# Mutating an antibody against a VRR-NUC domain protein

Our target was a VRR-NUC domain-containing protein from unclassified Muribaculaceae.

Target sequence: MNLESKIQNKIIKRYKAMGYLVVKISLCNLNGFPDLMLLKDGKASFVEVKRPGQQPRPLQEYRLKELRDAGFDAFVLTE

Starting antibody Fv, numbered sequentially along each chain: VH: EVQLVESGGGLIQPGGSLRLSCAASGFTIKNSDLSWVRQAPGKGLEWVSVIYSNGKTYYADSVKGRFTISRDNSKNTLYLQMSSLRAEDTAVYYCARMILDMLRYWGQGTMVTVSS VL: DIQMTQSPFTLSASVGDRVTITCRASQSVGRFLNWYQQKPGKAPKLLIYAATFLYSGVPSRFSGSESGTDFTLTISSLQPEDFATYYCQQTYDPPYTFGQGTKVEIK

Predicted structure:
């Protein structure tokens, strides 16, 4: 299991412990879409998981901005 | 429209007890994460407590054992029960709705003054 | 407990200036770092979340950066409405501590 997958699992556990429905997105029609969707309180949030110091690829950055422009919280976590 | 309205503040003697209320509208507190944050006059923000939608709570060290956060889902109201009050508890108390870890919606605050 | 040390405590600036506010965590908090703006007599409002992301409706002159345990809020060209007190908050582990605040004043 690589470092990014270990970080992703830790983030999933963190938000499940706070009462979130956590959805791992393994395939969708949009390349570069965030890895995780967090659902609670009638809201959706989108998380791209990266290693510390690693930046999203340009397409991933574009998707995060698209989601924020559409009114969603969409961001990067490294832990 | 999301609104949070604090009430129950006032003047109280040291060692006394007071219950703050935060009436919520525009959302259901049952599914929400909620916090209390305080600010002493002329001072910075101090995080006090959180209650998560699953009922889990956390407290600042300065208030542990003296303050209890709770909610009444039928009244859509968050509470902060304060006991063994001290002068250093004097502050404006804000309730806030958390989205993720963000204190996104805030009330206007209620003033608690602990003085002899 | 994680301590958040903000600097400077007070900053005097003119409209149009580039303003930089720093926040240092006593241990790693990852990207669990938010910035808030507070004007006198008002509740705080969220500016930046996850260290670097602008909250909806926040002007693009605001930006956040991070390097290890050091976090920076930057206002690229200070506007009259930006004279306020700014707070960082770590949300990695409870208690979710705030920095002491930085008051940005008109020069």
């Amino acid at each position: 299991m690589n470092l990014e997958s270990k970080i992703q699992n830790k983030i999933i556990k963190r938000y499940k412990a706070m009462g979130y429905l956590v959805v791992k997105i393994s395939l969708c029609n949009l390349n570069g879409f965030p890895d995780l969707m967090l659902l609670k309180d009638g809201k959706a949030s989108f998380v791209e998981v990266k290693r510390p110091g690693q930046q999203p690829r340009p397409l991933q950055e574009y998707r995060l901005k698209e989601l924020r422009d559409a009114g969603f919280d969409a961001f990067v976590l490294t832990e | 429209e999301v609104q949070l309205v604090e009430s129950g503040g006032g003047l109280i003697q040291p060692g006394g007890s007071l219950r703050l209320s935060c009436a919520a509208s525009g959302f259901t507190i049952k599914n929400s994460d909620l916090s209390w944050v305080r600010q002493a006059p002329g001072k910075g923000l101090e995080w006090v407590s959180v209650i998560y939608s699953n009922g889990k709570t956390y407290y600042a060290d300065s208030v542990k054992g003296r303050f209890t956060i709770s909610r009444d889902n039928s009244k859509n109201t968050l509470y902060l029960q304060m006991s063994s009050l001290r002068a250093e508890d004097t502050a404006v108390y804000y309730c806030a709705r958390m989205i993720l870890d963000m204190l996104r919606y805030w009330g206007q605050g209620t003033m608690v003054t602990v003085s002899s | 407990d994680i301590q958040m040390t903000q600097s400077p405590f007070t900053l005097s600036a003119s409209v149009g200036d580039r303003v930089t506010i720093t926040c240092r965590a006593s241990q790693s908090v990852g990207r669990f770092l938010n910035w808030y703006q507070q004007k006198p007599g008002k509740a705080p409002k969220l500016l930046i979340y996850a260290a670097t992301f602008l909250y909806s409706g926040v002007p693009s002159r605001f930006s956040g950066s991070e390097s290890g345990t050091d976090f920076t809020l930057t206002i690229s060209s200070l506007q009259p409405e930006d004279f306020a007190t700014y707070y960082c908050q770590q949300t990695y582990d409870p208690p979710y501590t705030f920095g002491q605040g930085t008051k940005v004043e008109i020069k």

All structures and outcomes here were computed predictions, not measurements, and may not reflect real binding.

## The heavy-chain loops and the light-chain aromatics

Round 1 made two heavy-chain mutations, R to E at position H:104 and Y to W at position H:105 (H: and L: mark the antibody's chains; target residues have no prefix). With these, predicted affinity fell. Neither original residue had a steady contact, and only H:E104 came to graze the target, at K43. Meanwhile, H:R97 lost its salt bridge to D41, so the cost may have been indirect.

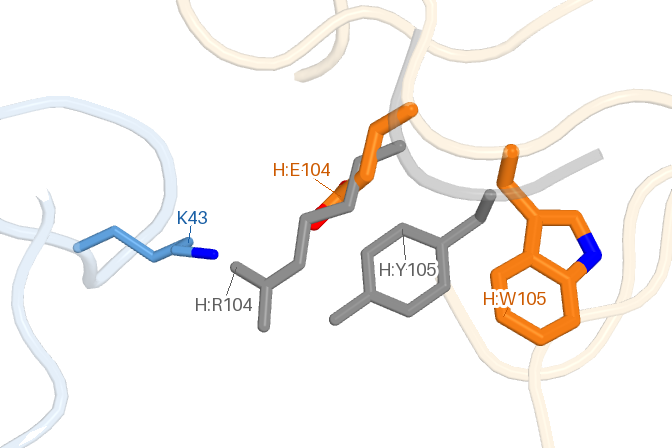
R to E at H:104 and Y to W at H:105 near K43, with old side chains gray, new ones orange and target residues blue. Dashes in these pictures mark polar contacts in a single prediction; only those that persist from model to model count as bonds in the text.

Round 2 paired N to S at position H:54 with R to L at position L:31. Relative to the current lead, still our starting design, this seemed in the model to strongly disfavor complex formation. The shorter serine lost a hydrogen bond to the A17 backbone. L:R31 had bonded to the V76 backbone and lain along V76, L77 and T78, whereas the leucine sat against R14 and M18: the antibody had docked differently.

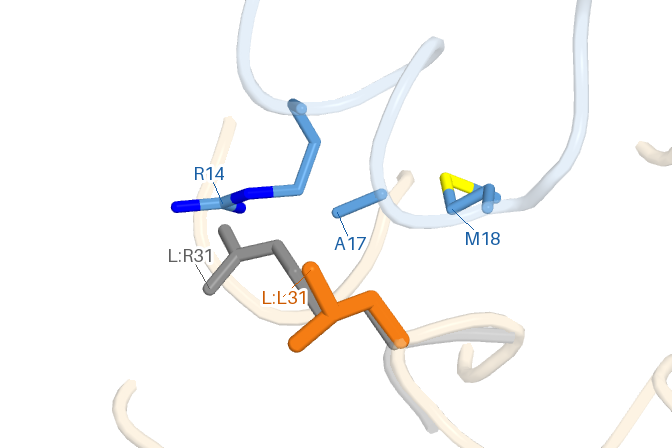
R to L at L:31 with R14, A17 and M18, the old binder overlaid on the new pose.

Round 3 tried Y to K at position L:49 and Y to D at position L:92. Our model estimated that they diminished binding. Two salt bridges appeared, L:K49 to D73 and L:D92 to R14. But the ring against F75 was gone, and the aspartate lay near the like-charged E79. Those costs apparently outweighed the new ion pairs.

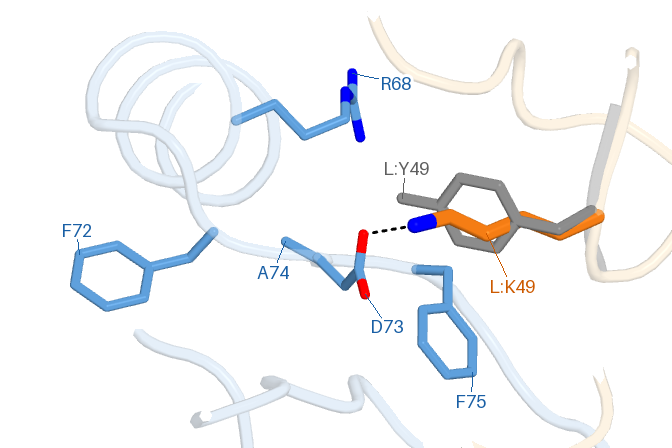
Y to K at L:49, beside R68, D73 and F75.

Round 4 brought L to W at position H:100 and F to I at position L:53. With these installed, the antibody was predicted to be a far inferior binder. The leucine had nestled among Y20, S45, D73 and F75, and the phenylalanine against R68, F75 and V76. Tryptophan may have been too bulky, but the model could not place this antibody reliably, leaving no new contacts to inspect.

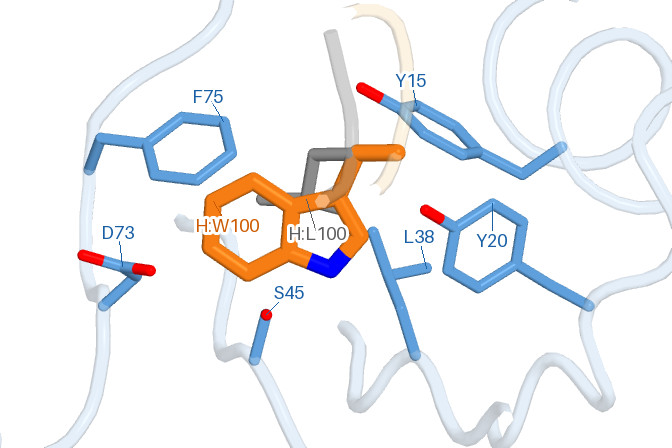
L to W at H:100, with Y20, S45, D73 and F75.

## CDR-H3 and the strand around K43

Round 5 combined I to R at position H:99 with F to Y at position L:32. This variant was computed to bind more strongly than the current lead. Isoleucine had only leaned on K43. Arginine kept that contact, hydrogen-bonded to S45 and the backbones of L38, K40 and K43, and formed a salt bridge with D73. The tyrosine preserved packing on R14, L77 and E79 while adding a bond to the E79 backbone. Either could have helped, and both were carried forward.

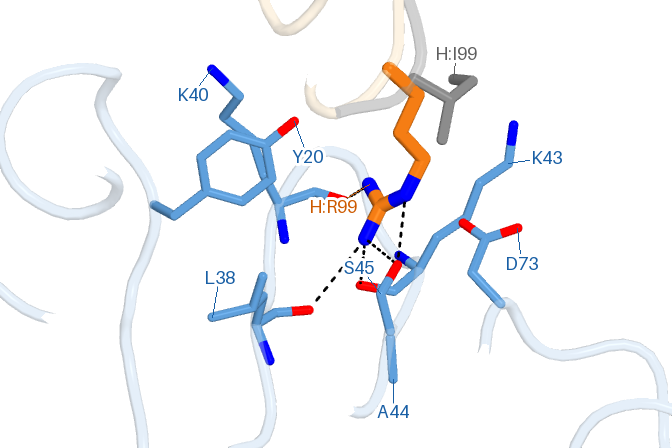
I to R at H:99, among L38, K40, K43, S45 and D73.

Round 6 applied R to H at position H:99 and F to Y at position L:53. Predicted binding stayed about flat, so the lead was unchanged. Histidine kept the K43 packing and the S45 bond but gave up the backbone bonds and salt bridge. Tyrosine covered the same three residues as phenylalanine had.

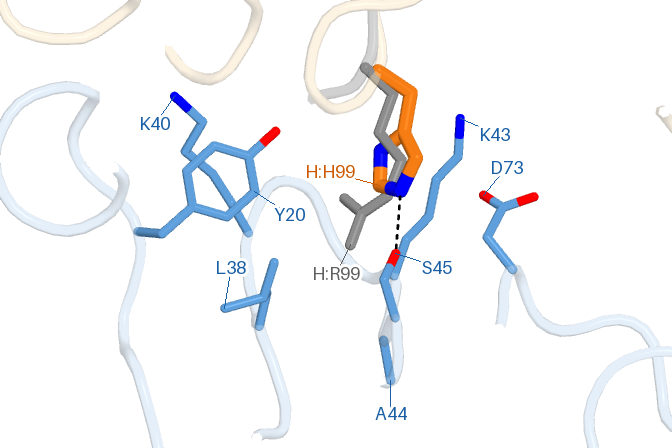
R to H at H:99, near K43, S45 and D73.

Round 7 took R to S at position H:99, again with F to Y at position L:53. Modelled affinity remained roughly where it was. Serine only brushed the target, while tyrosine gained a bond to the V76 backbone. Perhaps that compensated, or perhaps the arginine's network was worth less than it looked. Neither mutation was kept.

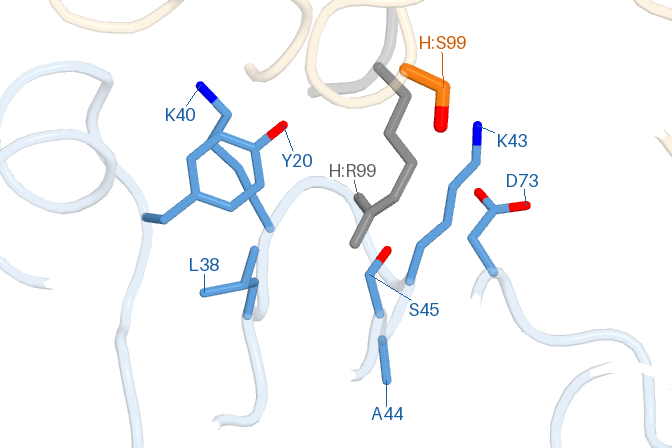
R to S at H:99, near Y20, K43 and D73.

## The charged patches and the surface around F75

Round 8 joined Y to F at position L:49 with Y to D at position L:92. Relative to the current lead, predicted complex formation seemed essentially unaffected. L:F49 still rested on F75. L:D92 kept the backbone bond to R14 but traded its hold on E79 for a nearby like charge. Set beside round 3, this hinted that the ring at L:49 mattered, although the lead had changed in between.

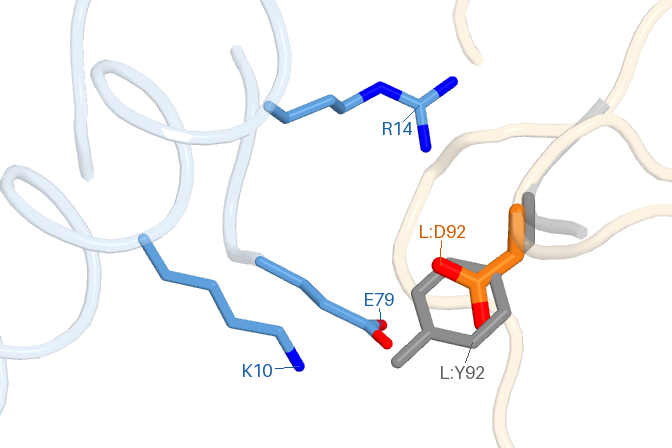
Y to D at L:92, with K10, R14 and E79.

Round 9 introduced D to S at position H:33 and R to L at position H:97. The model estimated that the pair reduced binding. H:D33 had formed a salt bridge with K40, and H:R97 another with D41. The neutral replacements made neither, and new hydrogen bonds elsewhere apparently could not make up for them.

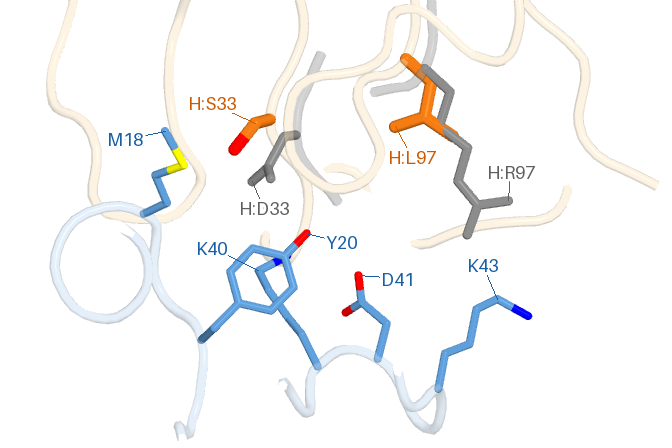
D to S at H:33 and R to L at H:97, around M18, K40 and D41.

Round 10 installed N to Q at position H:54 and L to F at position H:100, giving a binder predicted to be inferior. Glutamine retained the A17 bond and also reached M18. Phenylalanine still met Y15, L38 and F75 but lost both the packing and the backbone bond to Y20. Next door, H:R99 lost its bonds to the target backbone, so the larger ring may have displaced the loop.

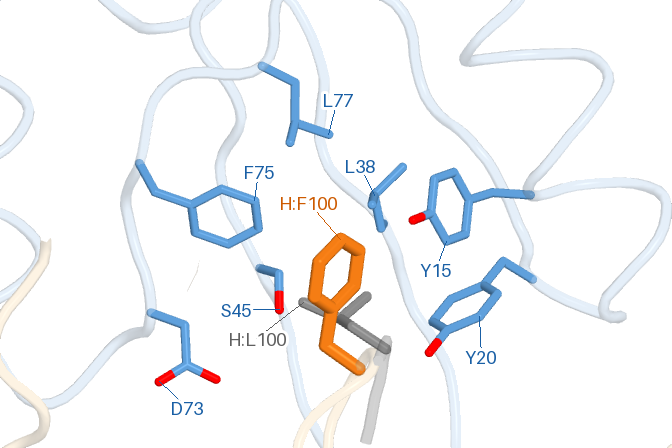
L to F at H:100, among Y15, Y20, L38 and F75.

Round 11 tested Y to D at position L:49 and Y to H at position L:92. This variant was predicted to bind much more weakly than the current lead. The tyrosines had engaged F75, R14 and E79, and without them no trustworthy complex emerged. An acid would plausibly sit poorly beside F75 and D73, but we had no contacts to confirm it.

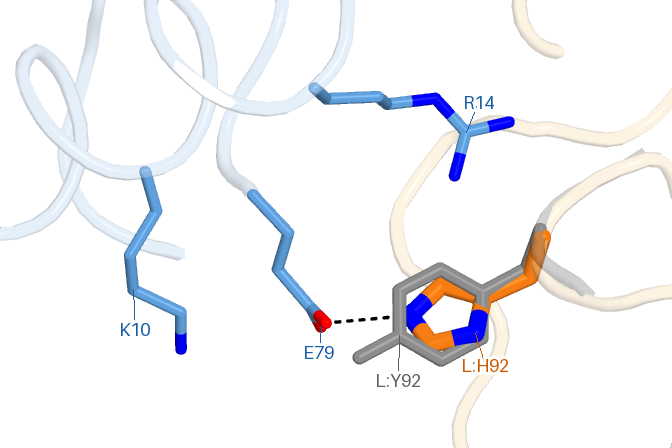
Y to H at L:92, with K10, R14 and E79.

In round 12, when N to D at position H:31 and F to V at position L:53 were applied, computed binding held about level. The aspartate still touched D41, despite their like charges, and valine kept R68 but no longer reached F75 or V76. New contacts between L:Y49 and D73 may have offset this. The lead stood.

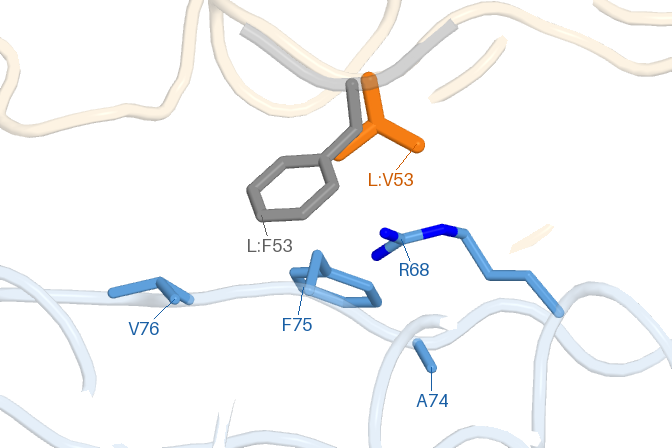
F to V at L:53, beside R68, F75 and V76.

Round 13 made R to Y at position H:97 and Y to H at position L:32. With these, expected affinity hardly moved. Tyrosine replaced the D41 salt bridge with a hydrogen bond. Histidine stopped packing on E79 but still bonded to its backbone and touched R14 and L77. Both seemed to preserve enough of the old roles, though neither was adopted.

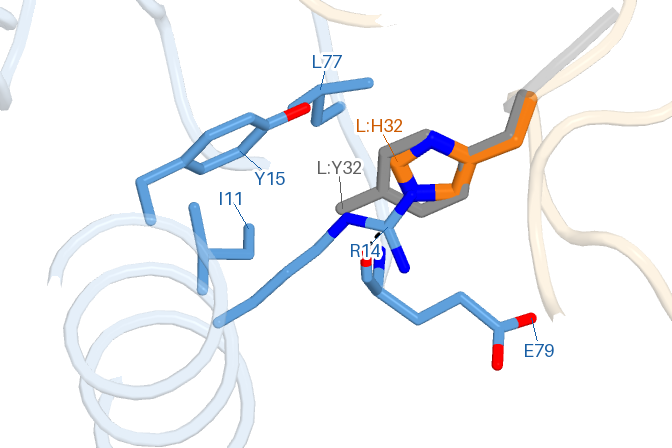
Y to H at L:32, among R14, L77 and E79.

Round 14 coupled L to G at position H:100 with F to Y at position L:53. In the model, this seemed to leave complex formation about where the current lead had it. Glycine surrendered the leucine's packing and merely skimmed Y20, while tyrosine packed as phenylalanine had. The contacts did not readily explain the tie.

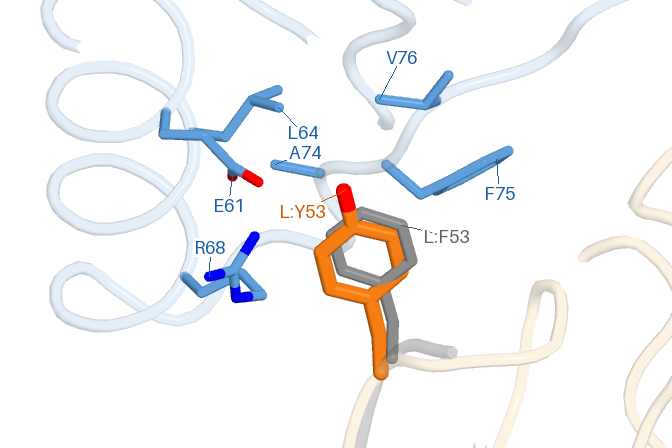
F to Y at L:53, with R68, F75 and V76.

Round 15 tried Y to D at position L:49 and A to L at position L:50. Our model estimated that they sharply diminished binding. Leucine kept F75 and added L77, but aspartate lost contact with the target, and H:L100 slipped off L38. As in round 11, the acid at L:49 was a suspect, though it was never tested alone.

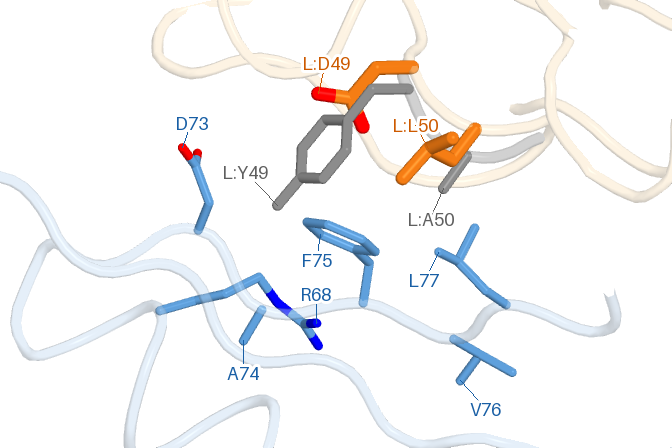
Y to D at L:49 and A to L at L:50, near D73, F75 and L77.

Round 16 brought L to I at position H:100 and F to Y at position L:53. With these in place, the antibody was predicted to be a superior binder, and it became the current lead. Isoleucine kept Y20, L38 and F75 and exchanged Y15 for S45, while H:D101 picked up Y15. Tyrosine added a bond to the V76 backbone, and H:R99 lost its D73 salt bridge. The differently branched side chain may have seated the loop better, but neither mutation could take sole credit.

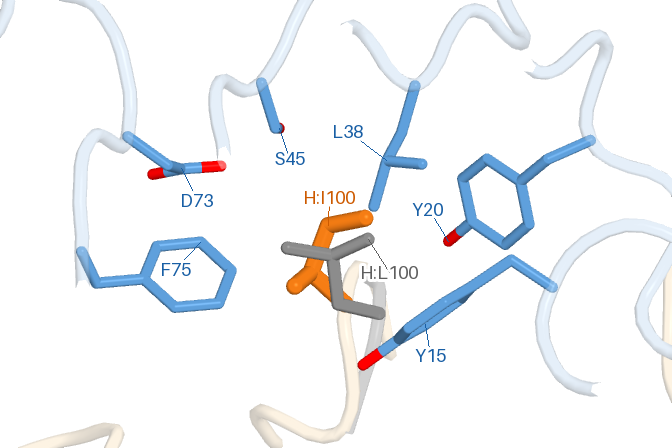
L to I at H:100, among Y15, Y20, L38, S45 and F75.

## The helix carrying R14 and Y15

Round 17 paired Y to R at position L:32 with Y to L at position L:53. The variant was computed to be a far weaker binder than the current lead. Arginine held only L77, losing R14 and E79, perhaps because R14 repelled it. Leucine lost V76 altogether, and H:R99 shed its hydrogen bonds to K40, K43 and S45.

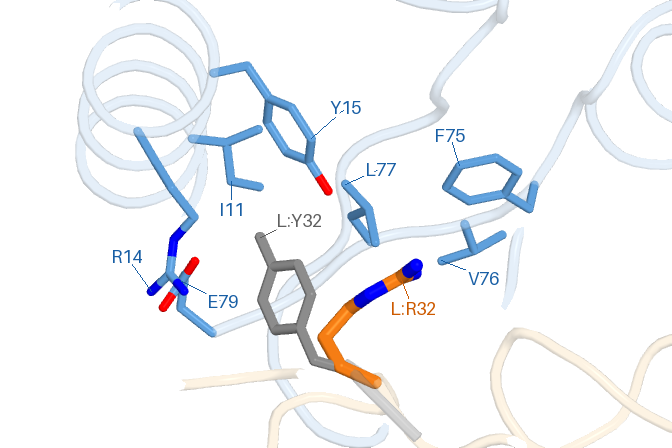
Y to R at L:32, with R14, L77 and E79.

Round 18 applied D to S at position H:33 and D to Y at position H:101, and predicted binding went down steeply. H:Y101 lay against R14, Y15 and M18 and bonded to the R14 backbone. However, the aspartates' salt bridges, H:33 to K40 and H:101 to R14, both vanished, as did the hydrogen bond to Y15. Extra packing seemed a poor substitute for matched charges.

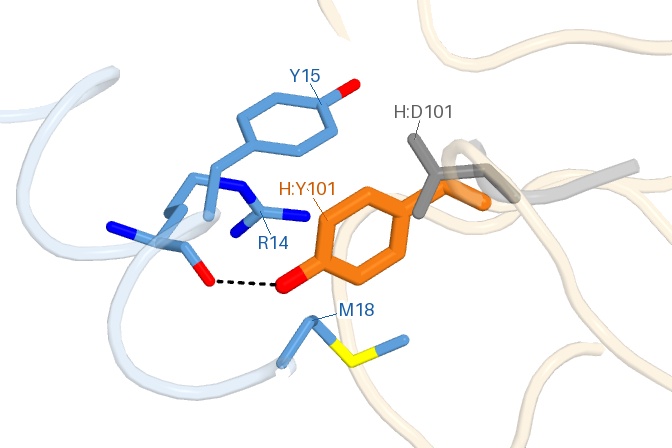
D to Y at H:101, beside R14, Y15 and M18.

## The whole interface

The best design came from round 16 and was predicted to bind far better than the start. It carried I to R at H:99, L to I at H:100, and F to Y at both L:32 and L:53.

Final sequence: VH: EVQLVESGGGLIQPGGSLRLSCAASGFTIKNSDLSWVRQAPGKGLEWVSVIYSNGKTYYADSVKGRFTISRDNSKNTLYLQMSSLRAEDTAVYYCARMRIDMLRYWGQGTMVTVSS VL: DIQMTQSPFTLSASVGDRVTITCRASQSVGRYLNWYQQKPGKAPKLLIYAATYLYSGVPSRFSGSESGTDFTLTISSLQPEDFATYYCQQTYDPPYTFGQGTKVEIK

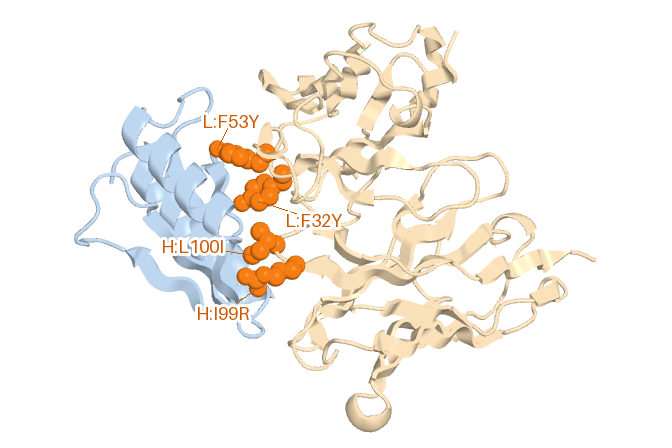
The final complex, with the target pale blue, the binder pale orange and the mutated side chains as orange spheres.

So what did this target want? On the surface formed by Y20, L38 and F75, the predictions favored a medium, branched hydrophobic residue at H:100, flanked by an aromatic ring at L:49. They favored tyrosines at L:32 and L:53, which could both pack and hydrogen-bond to the target backbone. Arginine at H:99 reached the backbone around K43, though smaller polar residues tied with it when accompanied by L:Y53.

Around that center, the favored designs kept acids at H:33 and H:101, facing K40 and R14, and a partner for D41 at H:97, either charged or hydrogen-bonding. They also retained the backbone contacts of H:N54 and L:R31.

The predictions went against variants with large aromatics at H:100, a charge at L:49, arginine at L:32, or those acids removed. Since every round changed two residues, each of these preferences remained an inference.